# Nanobody design against a Companilactobacillus head-tail adaptor protein

Target, the head-tail adaptor protein: MVNNPSELTDVIDFYGKTYEQNDDGVMVPSEGKVFTTWCKVLSDLLKDYKSDAGTLMRGKTSFVIRHDQPKEIDTSMIIKWNSKTYTIDNILKDNTYKAYDTVVTTMKKVI

Starting nanobody, numbered sequentially rather than by an antibody scheme: DVQLVESGGGSVQAGGSLRLSCAASGKDFIIYAMGWFRQAPGKEREGVAAGSTFLGTTYYADSVKGRFTVSLDNAENTVYLQMNSLKPEDTALYYCAARTQGGVGYLSPKRYDYWGQGTQVTVSS

Co-folded model of the target and the binder:
């Protein structure tokens, strides 16, 4: 749990849908880095152990970020952190206090 | 680097169908699009069909619209090409490609930085 901004000590990049100008000067959909933000990284080892019952579940990484971001976040986006790529499983928005949101992710396999 | 492995090519009679697949593996890059390109003897490589990772949109050369369907499995970094109603003019070496930079031009070969070795598709009369 994050109580103040000084706990956000890591940096992550969000990738997804963007817009760019085509040859005719028209803004068309494109893809790329959407924005960068500070976060707190929660280890999947401790969280998986405490939250899962019975079945061995792991591989989750949670990124806690400020609720207010320059762009909307959705599960189609990809996060890059520490040279690794993460797919978004769920976004837990703090709609009550609007302070911090949690982005639950799985690290993308490197084959 | 990203490595691309194509499969599914072969020989069929005109009017037949083939399904190509291509899986991307290797270095952890963000793949913005995957697509299929083809090159017939004496011709330049041309875009056939491509899919955008984040937009969810698909793009087709006019010559294959209505006959070919491209689909992406983003979770498996795999692109498929369902080729129906094949014609002799579809005969070519088919390449899978991936791009690791954003931008438009989803059927432009110069926009793609990783390429497979190609799989032959031959359509006989």
């Amino acid at each position: 749990m994050v109580n103040n901004p000084s706990e956000l000590t890591d940096v992550i990049d969000f990738y997804g849908k963007t817009y760019e100008q085509n040859d005719d000067g028209v803004m068309v959909p494109s893809e790329g880095k959407v924005f960068t933000t500070w976060c707190k990284v929660l280890s999947d080892l401790l969280k998986d152990y405490k939250s899962d019952a019975g079945t061995l579940m792991r591989g989750k990484t949670s990124f806690v970020i400020r609720h207010d971001q320059p762009k909307e976040i959705d599960t189609s986006m990809i996060i890059k952190w520490n040279s690794k790529t993460y797919t978004i499983d769920n976004i837990l928005k703090d709609n009550t206090y609007k302070a911090y949101d949690t982005v639950v992710t799985t690290m993308k396999k490197v084959i | 680097d990203v490595q691309l492995v194509e499969s599914g090519g072969g020989s069929v009679q005109a009017g037949g169908s083939l399904r190509l697949s291509c899986a991307a593996s290797g270095k952890d890059f963000i793949i913005y699009a995957m697509g299929w390109f083809r090159q017939a003897p004496g011709k330049e490589r041309e875009g056939v069909a491509a899919g955008s990772t984040f937009l969810g949109t698909t793009y087709y050369a006019d010559s294959v619209k209505g006959r070919f369907t491209v689909s992406l499995d983003n979770a498996e970094n795999t692109v498929y090409l369902q080729m129906n109603s094949l014609k002799p003019e579809d005969t070519a070496l088919y390449y899978c490609a991936a791009r690791t930079q954003g931008g438009v031009g989803y059927l432009s070969p110069k926009r793609y930085d990783y390429w497979g070795q190609g799989t032959q598709v031959t359509v006989s009369s």

All structures and effects on binding described here were computed, and none was measured in a laboratory.

## Thr53→Ile/Phe54→Leu/Leu55→Ile

Relative to the starting design, Thr53→Ile/Phe54→Leu/Leu55→Ile was predicted to strongly disfavor complex formation. All three original CDR2 residues had made backbone hydrogen bonds to target Glu31, while Phe54 also lay against target Tyr15, Gly16 and Ile78. The variant could not be placed reliably and was dropped. Losing the ring, or crowding the backbone with β-branched isoleucines, may have disturbed the loop.

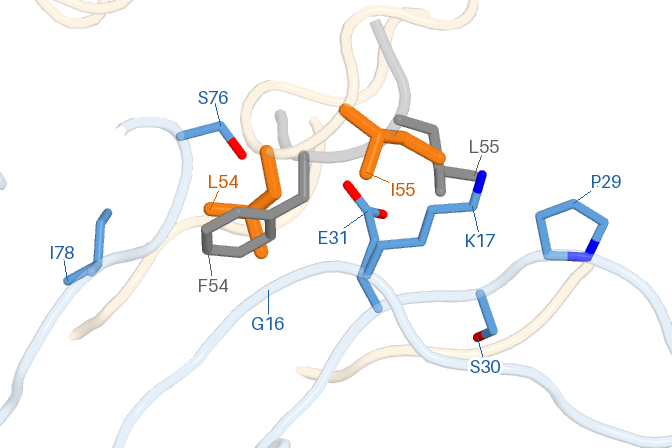
Phe54→Leu/Leu55→Ile overlaid on the earlier pose, with old side chains gray, new ones orange and target residues, including Lys17, Glu31 and Ile78, blue. Only one of the repeated predictions is pictured each time, with dashes for its possible hydrogen bonds; only those that persist from model to model count as bonds in the text.

## Ile30→Val/Arg111→Gln

The Ile30→Val/Arg111→Gln variant was a better predicted binder and became the running best. In CDR1, the smaller valine kept target Tyr15 but no longer reached Ile78. Binder position 111, in CDR3, made no lasting contact either way.

Elsewhere, binder Arg99 gained a salt bridge to target Glu31, binder Val104 met target Asn22 and Val28, and binder Asp28 let go of target Thr85. The benefit may have come from this rearrangement, but neither mutation was isolated.

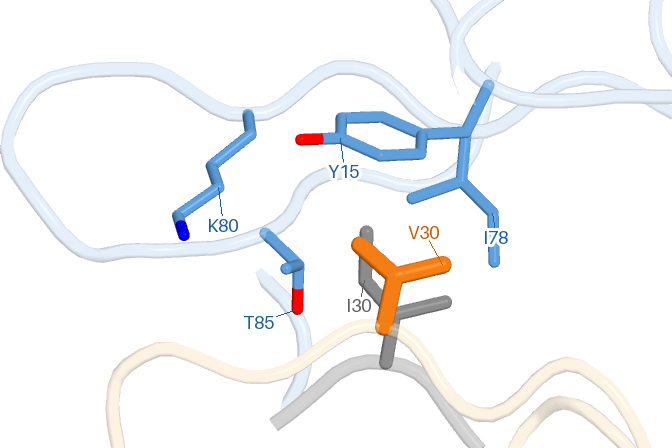
Ile30→Val beside target Tyr15, Ile78, Lys80 and Thr85.

## Val30→Met/Gly103→Tyr/Tyr106→Arg

In silico, the affinity of Val30→Met/Gly103→Tyr/Tyr106→Arg declined sharply, leaving the running best unchanged. Binder Val30 had touched target Tyr15. In CDR3, the Gly103 backbone had hydrogen-bonded to target Glu20 and Ser30, and Tyr106 to target Glu31. No dependable pose emerged, though a bulky ring in place of glycine could have obstructed that close backbone approach.

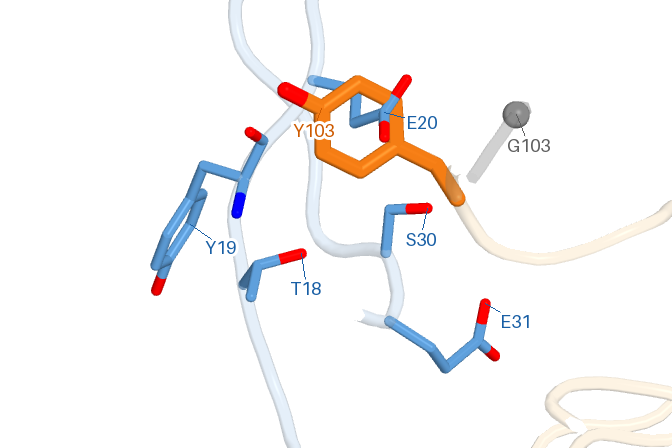
Gly103→Tyr overlaid on the earlier pose, near target Glu20, Ser30 and Glu31.

## Phe29→Ser/Val30→Ile/Ser52→Gly

With Phe29→Ser/Val30→Ile/Ser52→Gly, predicted affinity worsened greatly, and the variant was discarded without a trustworthy pose. Binder Phe29 had only grazed target Thr85, and Ile30 restored the starting residue. Suspicion therefore fell on binder position 52, where glycine removed the hydroxyl available to hydrogen-bond with target Glu31.

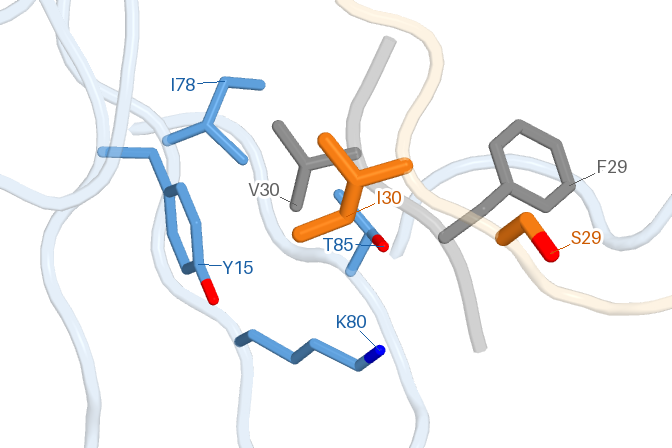
Phe29→Ser/Val30→Ile beside target Tyr15, Ile78, Lys80 and Thr85.

## Phe29→Tyr/Ser52→Val/Phe54→Met

Frankly, the modelled Phe29→Tyr/Ser52→Val/Phe54→Met mutant looked like a long step backward. Its placement was uncertain, and it was not kept. Binder position 29 had made little contact, but valine could not reproduce the hydrogen bond from Ser52 to target Glu31. Flexible methionine may also have fitted less well than a flat ring against target Tyr15, Gly16 and Ile78.

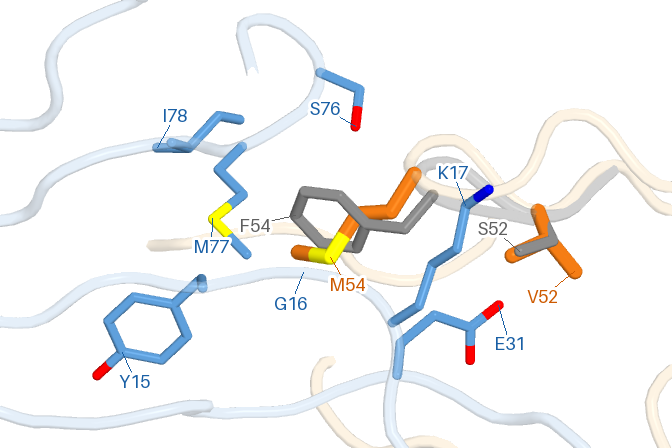
Ser52→Val/Phe54→Met overlaid on the earlier pose, near target Tyr15, Glu31 and Ile78.

## Val30→Ile/Tyr32→Phe/Leu55→Tyr

Relative to the running best, Val30→Ile/Tyr32→Phe/Leu55→Tyr was predicted to favor complex formation, and all three mutations were carried forward. Binder Ile30 reached target Ile78 and Thr85 as well as Tyr15. Binder Phe32 retained target Tyr15, Glu31 and Gly32, so that packing apparently needed no hydroxyl.

Binder Tyr55 kept leucine's contacts with target Lys17, Pro29, Ser30 and Glu31 and added hydrogen bonds to the backbone of target Thr18 and Ser30. A ring with a polar tip plausibly suited these strands, although its contribution was not isolated. Binder Asn74 lost a backbone hydrogen bond to target Lys108.

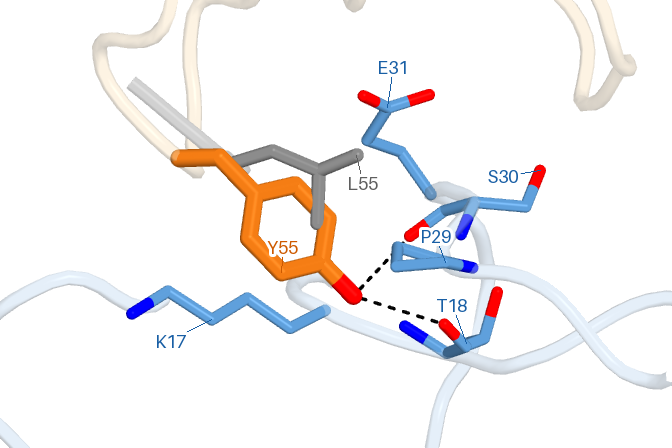
Leu55→Tyr beside target Lys17, Thr18, Pro29, Ser30 and Glu31.

## Lys27→Glu/Asp28→Ser/Tyr106→Met

The Lys27→Glu/Asp28→Ser/Tyr106→Met variant was a far worse predicted binder than the running best and was dropped. Binder Glu27 gained a salt bridge to target Lys84, and Ser28 traded contact with target Ser83 for a backbone hydrogen bond to Lys80. However, Met106 lost tyrosine's hydrogen bond to target Glu31, and binder Arg99 lost its salt bridge to the same residue. The new CDR1 contacts apparently could not compensate.

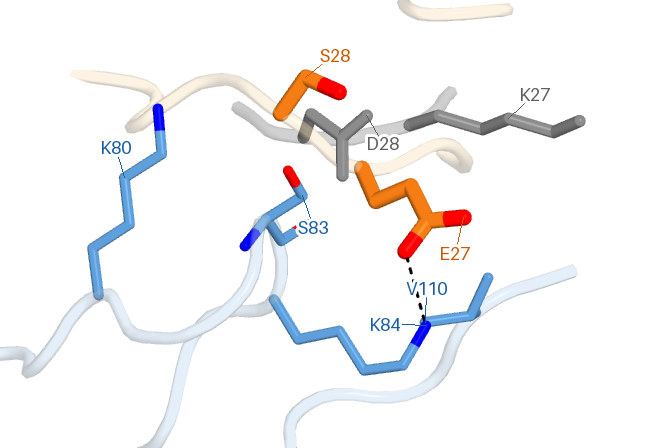
Lys27→Glu/Asp28→Ser beside target Lys80, Ser83, Lys84 and Val110.

## Ile30→His/Phe32→Tyr/Phe54→Glu

The computed affinity of Ile30→His/Phe32→Tyr/Phe54→Glu fell far below that of the running best, which stayed in place. All three original residues had rested on target Tyr15, with Ile30 and Phe54 also covering target Ile78. No reliable complex was obtained. Polar replacements probably suited this hydrophobic patch poorly, and glutamate would have brought a like charge near target Glu31.

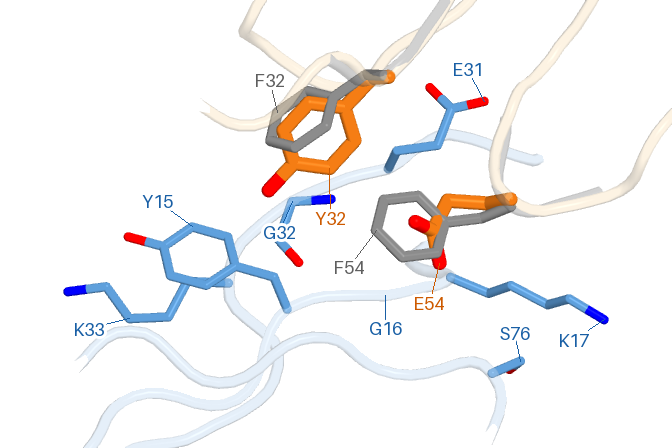
Phe32→Tyr/Phe54→Glu overlaid on the earlier pose, near target Tyr15, Lys17 and Glu31.

## Gly26→Leu/Phe29→Ser/Ile30→Val

With Gly26→Leu/Phe29→Ser/Ile30→Val, predicted affinity improved, giving a new running best. Binder Gly26 had only brushed the target's C-terminal tail, whereas Leu26 lay against target Lys108 and formed backbone-to-backbone hydrogen bonds with Lys109 and Ile111. Binder Gln3, Ser25 and Lys27 also gathered around target Ile111. Replacing flexible glycine may have steadied this pairing.

Binder Ser29 remained marginal, and Val30 kept target Tyr15 and Ile78 while exchanging Thr85 for Lys80. The combination advanced despite losing CDR3 contacts with target Asn22 and Ser30.

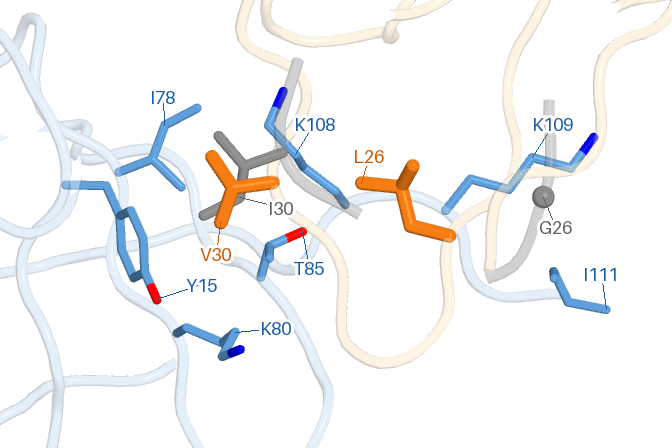
Gly26→Leu/Ile30→Val beside target Tyr15, Ile78, Lys108, Lys109 and Ile111.

## Phe32→Tyr/Tyr55→Leu/Arg99→Lys

The Phe32→Tyr/Tyr55→Leu/Arg99→Lys mutant looked like a step backward in the prediction and was not kept. Binder Tyr32 packed as phenylalanine had. Leu55 gave up the hydrogen bonds to target Thr18 and Ser30, although CDR2 regained backbone bonds to target Glu31. Binder Lys99 kept the positive charge but lost the salt bridge, suggesting that arginine's reach and forked tip mattered.

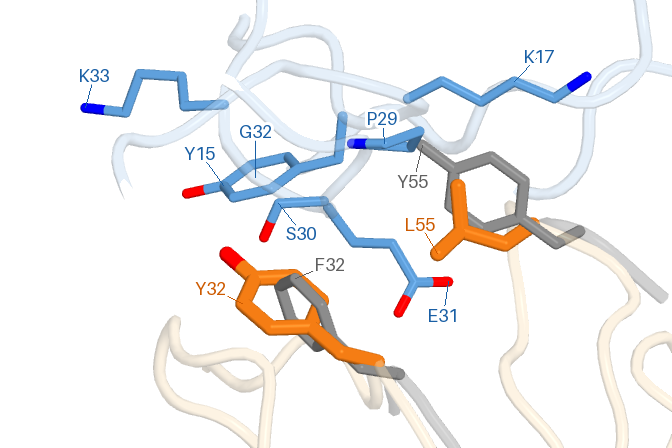
Phe32→Tyr/Tyr55→Leu beside target Tyr15, Lys17, Ser30 and Glu31.

## Ser29→Thr/Tyr106→Lys

Against the running best, Ser29→Thr/Tyr106→Lys was predicted to disfavor complex formation heavily, and it was set aside with its pose unresolved. Binder Ser29 had scarcely met target Lys80 and Thr85, so losing the hydrogen bond from Tyr106 to target Glu31 was the likelier cause. As with arginine earlier, a complementary charge did not appear to replace tyrosine.

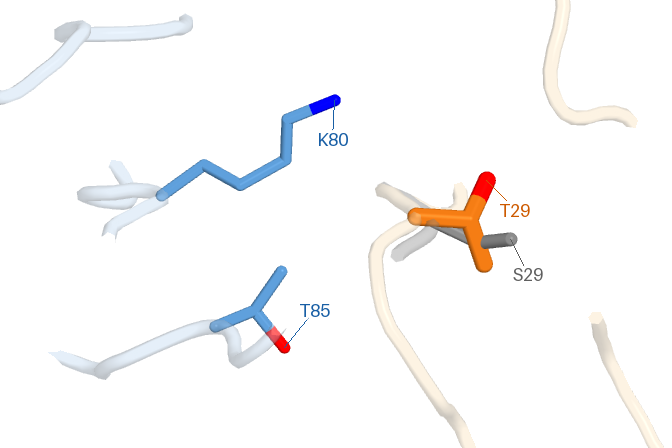
Ser29→Thr overlaid on the earlier pose, near target Lys80 and Thr85.

## Asp28→Ser/Arg99→Gln

The Asp28→Ser/Arg99→Gln variant was modelled as a much worse binder and was discarded. Both original residues had formed salt bridges, Asp28 with target Lys80 and Arg99 with target Glu31. Ser28 managed a backbone hydrogen bond to target Lys80, while Gln99 found no stable partner. Binder Leu26 also lost its hold on target Lys108 and Lys109. The charge pairs probably mattered, though their shares could not be separated.

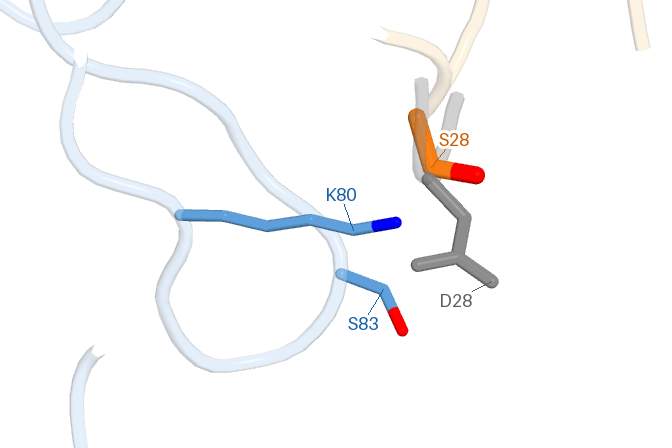
Asp28→Ser beside target Lys80 and Ser83.

## Leu26→Gly/Phe32→Tyr/Tyr55→Phe

In silico, affinity declined steeply for Leu26→Gly/Phe32→Tyr/Tyr55→Phe, which yielded no convincing pose and was dropped. Glycine removed the side chain resting on target Lys108, and Phe55 lacked the hydroxyl for bonding to target Thr18 and Ser30. Binder Gly26 and Tyr32 had both been accommodated earlier, so the loss may have reflected that missing hydroxyl or the combination.

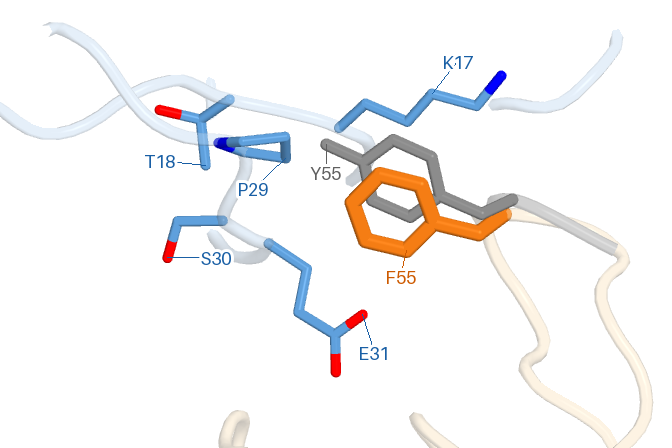
Tyr55→Phe beside target Lys17, Thr18, Pro29, Ser30 and Glu31.

## Ser29→Asn/Ser52→Asn/Phe54→Ile

For Ser29→Asn/Ser52→Asn/Phe54→Ile, expected affinity worsened greatly, and the running best stood. The new contacts could not be determined. Binder Ser29 had been peripheral, but Asn52 may have been too large for serine's place beside target Glu31, and branched Ile54 may have covered target Tyr15, Met77 and Ile78 poorly.

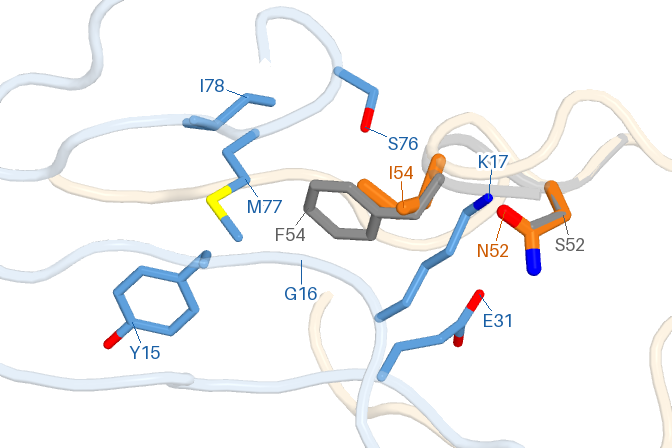
Ser52→Asn/Phe54→Ile overlaid on the earlier pose, near target Tyr15, Glu31, Met77 and Ile78.

## Ser52→Glu/Phe54→Leu

Honestly, the Ser52→Glu/Phe54→Leu mutant looked like a major setback in the model, and it was rejected with no credible placement. Glutamate replaced a hydrogen-bond donor to target Glu31 with a potentially repulsive charge. Leucine preserved hydrophobicity but removed the ring that had spanned target Tyr15, Gly16 and Ile78.

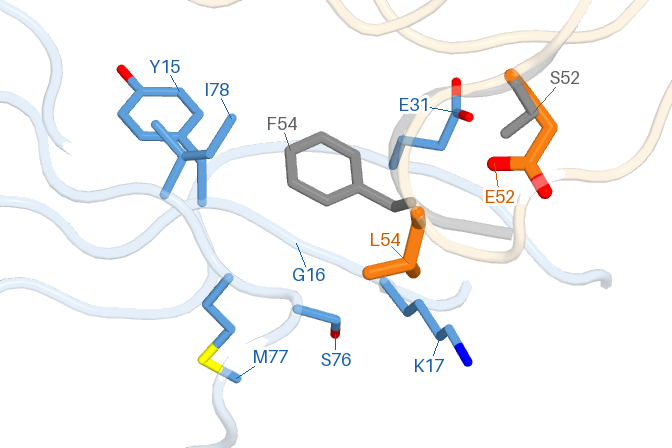
Ser52→Glu/Phe54→Leu overlaid on the earlier pose, near target Tyr15, Gly16, Glu31 and Ile78.

## Asp28→Gln/Ser29→Ile/Phe54→Met

Relative to the running best, Asp28→Gln/Ser29→Ile/Phe54→Met was computed to strongly disfavor complex formation and was not adopted. Neutral glutamine could not keep the salt bridge to target Lys80, isoleucine enlarged a marginal position, and methionine again removed the ring beside target Tyr15. Without a reliable pose, the cause remained open.

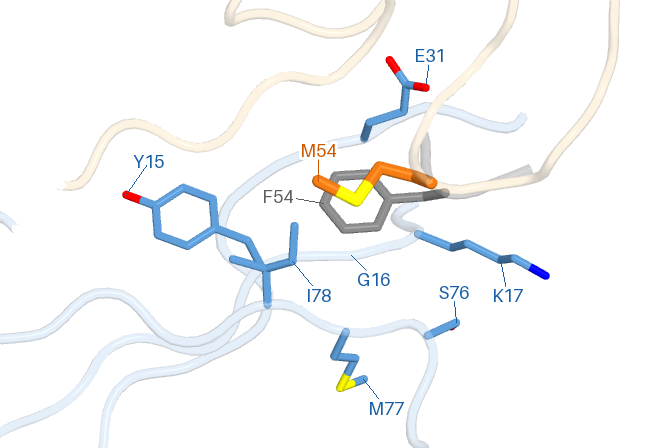
Phe54→Met overlaid on the earlier pose, near target Tyr15, Gly16, Met77 and Ile78.

## Ser29→Arg/Tyr55→Glu/Gly103→Thr

The Ser29→Arg/Tyr55→Glu/Gly103→Thr variant was a far weaker predicted binder, could not be positioned with confidence and was dropped. Binder Ser29 and Gly103 had only skimmed the target, though larger residues might have crowded it. Glu55 lacked the ring and donor hydroxyl that had engaged the target strands around Thr18 and Ser30, and may have been repelled by target Glu31.

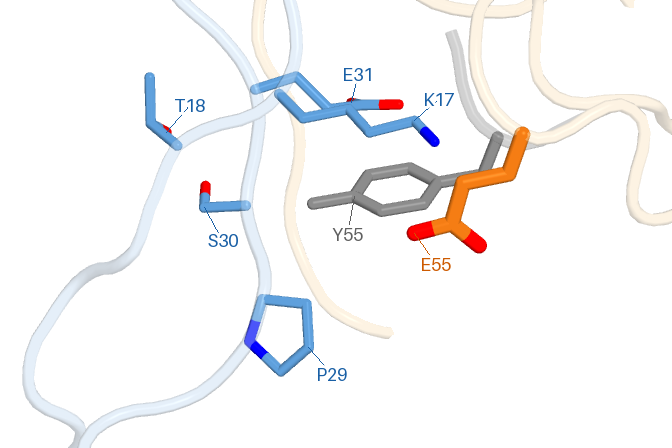
Tyr55→Glu overlaid on the earlier pose, near target Lys17, Thr18, Ser30 and Glu31.

## Gly26→Leu/Phe29→Ser/Ile30→Val/Tyr32→Phe/Leu55→Tyr/Arg111→Gln

The best design overall carried these six mutations. It was predicted to bind far better than the starting nanobody, with moderate confidence in the modelled interface.

Final sequence: DVQLVESGGGSVQAGGSLRLSCAASLKDSVIFAMGWFRQAPGKEREGVAAGSTFYGTTYYADSVKGRFTVSLDNAENTVYLQMNSLKPEDTALYYCAARTQGGVGYLSPKQYDYWGQGTQVTVSS

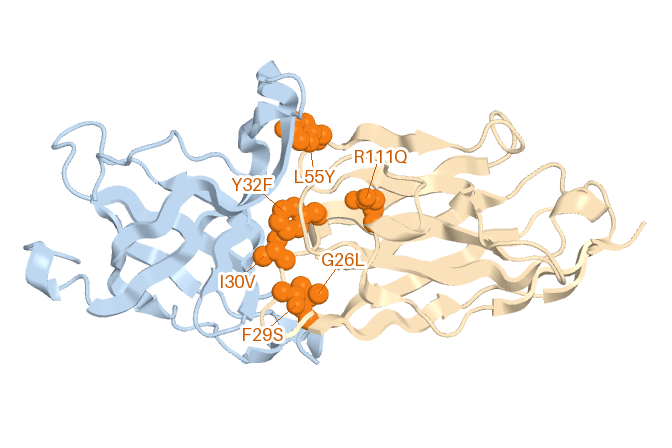
The whole final complex, with the target pale blue, the binder pale orange and side chains that differ from the start as orange spheres.

## What the target wanted from a binder

The predictions favored surrounding target Glu31 with a small hydroxyl at binder position 52, arginine at 99 and tyrosine at 106. The patch around target Tyr15 and Ile78 suited binder Phe54, an aromatic ring at 32, and valine or isoleucine at 30. Binder Tyr55 combined packing with hydrogen bonds to the target backbone. In CDR1, the favored arrangement paired Asp28 with target Lys80 and Leu26 with the target's tail, supported by framework contacts to target Lys108 and Ile111.

Every variant that replaced binder Asp28, Ser52, Phe54, Arg99, Gly103 or Tyr106 fared worse, although mutations always came in groups and individual effects remained inferences. The predictions argued against acidic residues near target Glu31, non-aromatic substitutes for binder Phe54 or Tyr106, added bulk at binder Gly103, and giving up the salt bridges to target Glu31 and Lys80.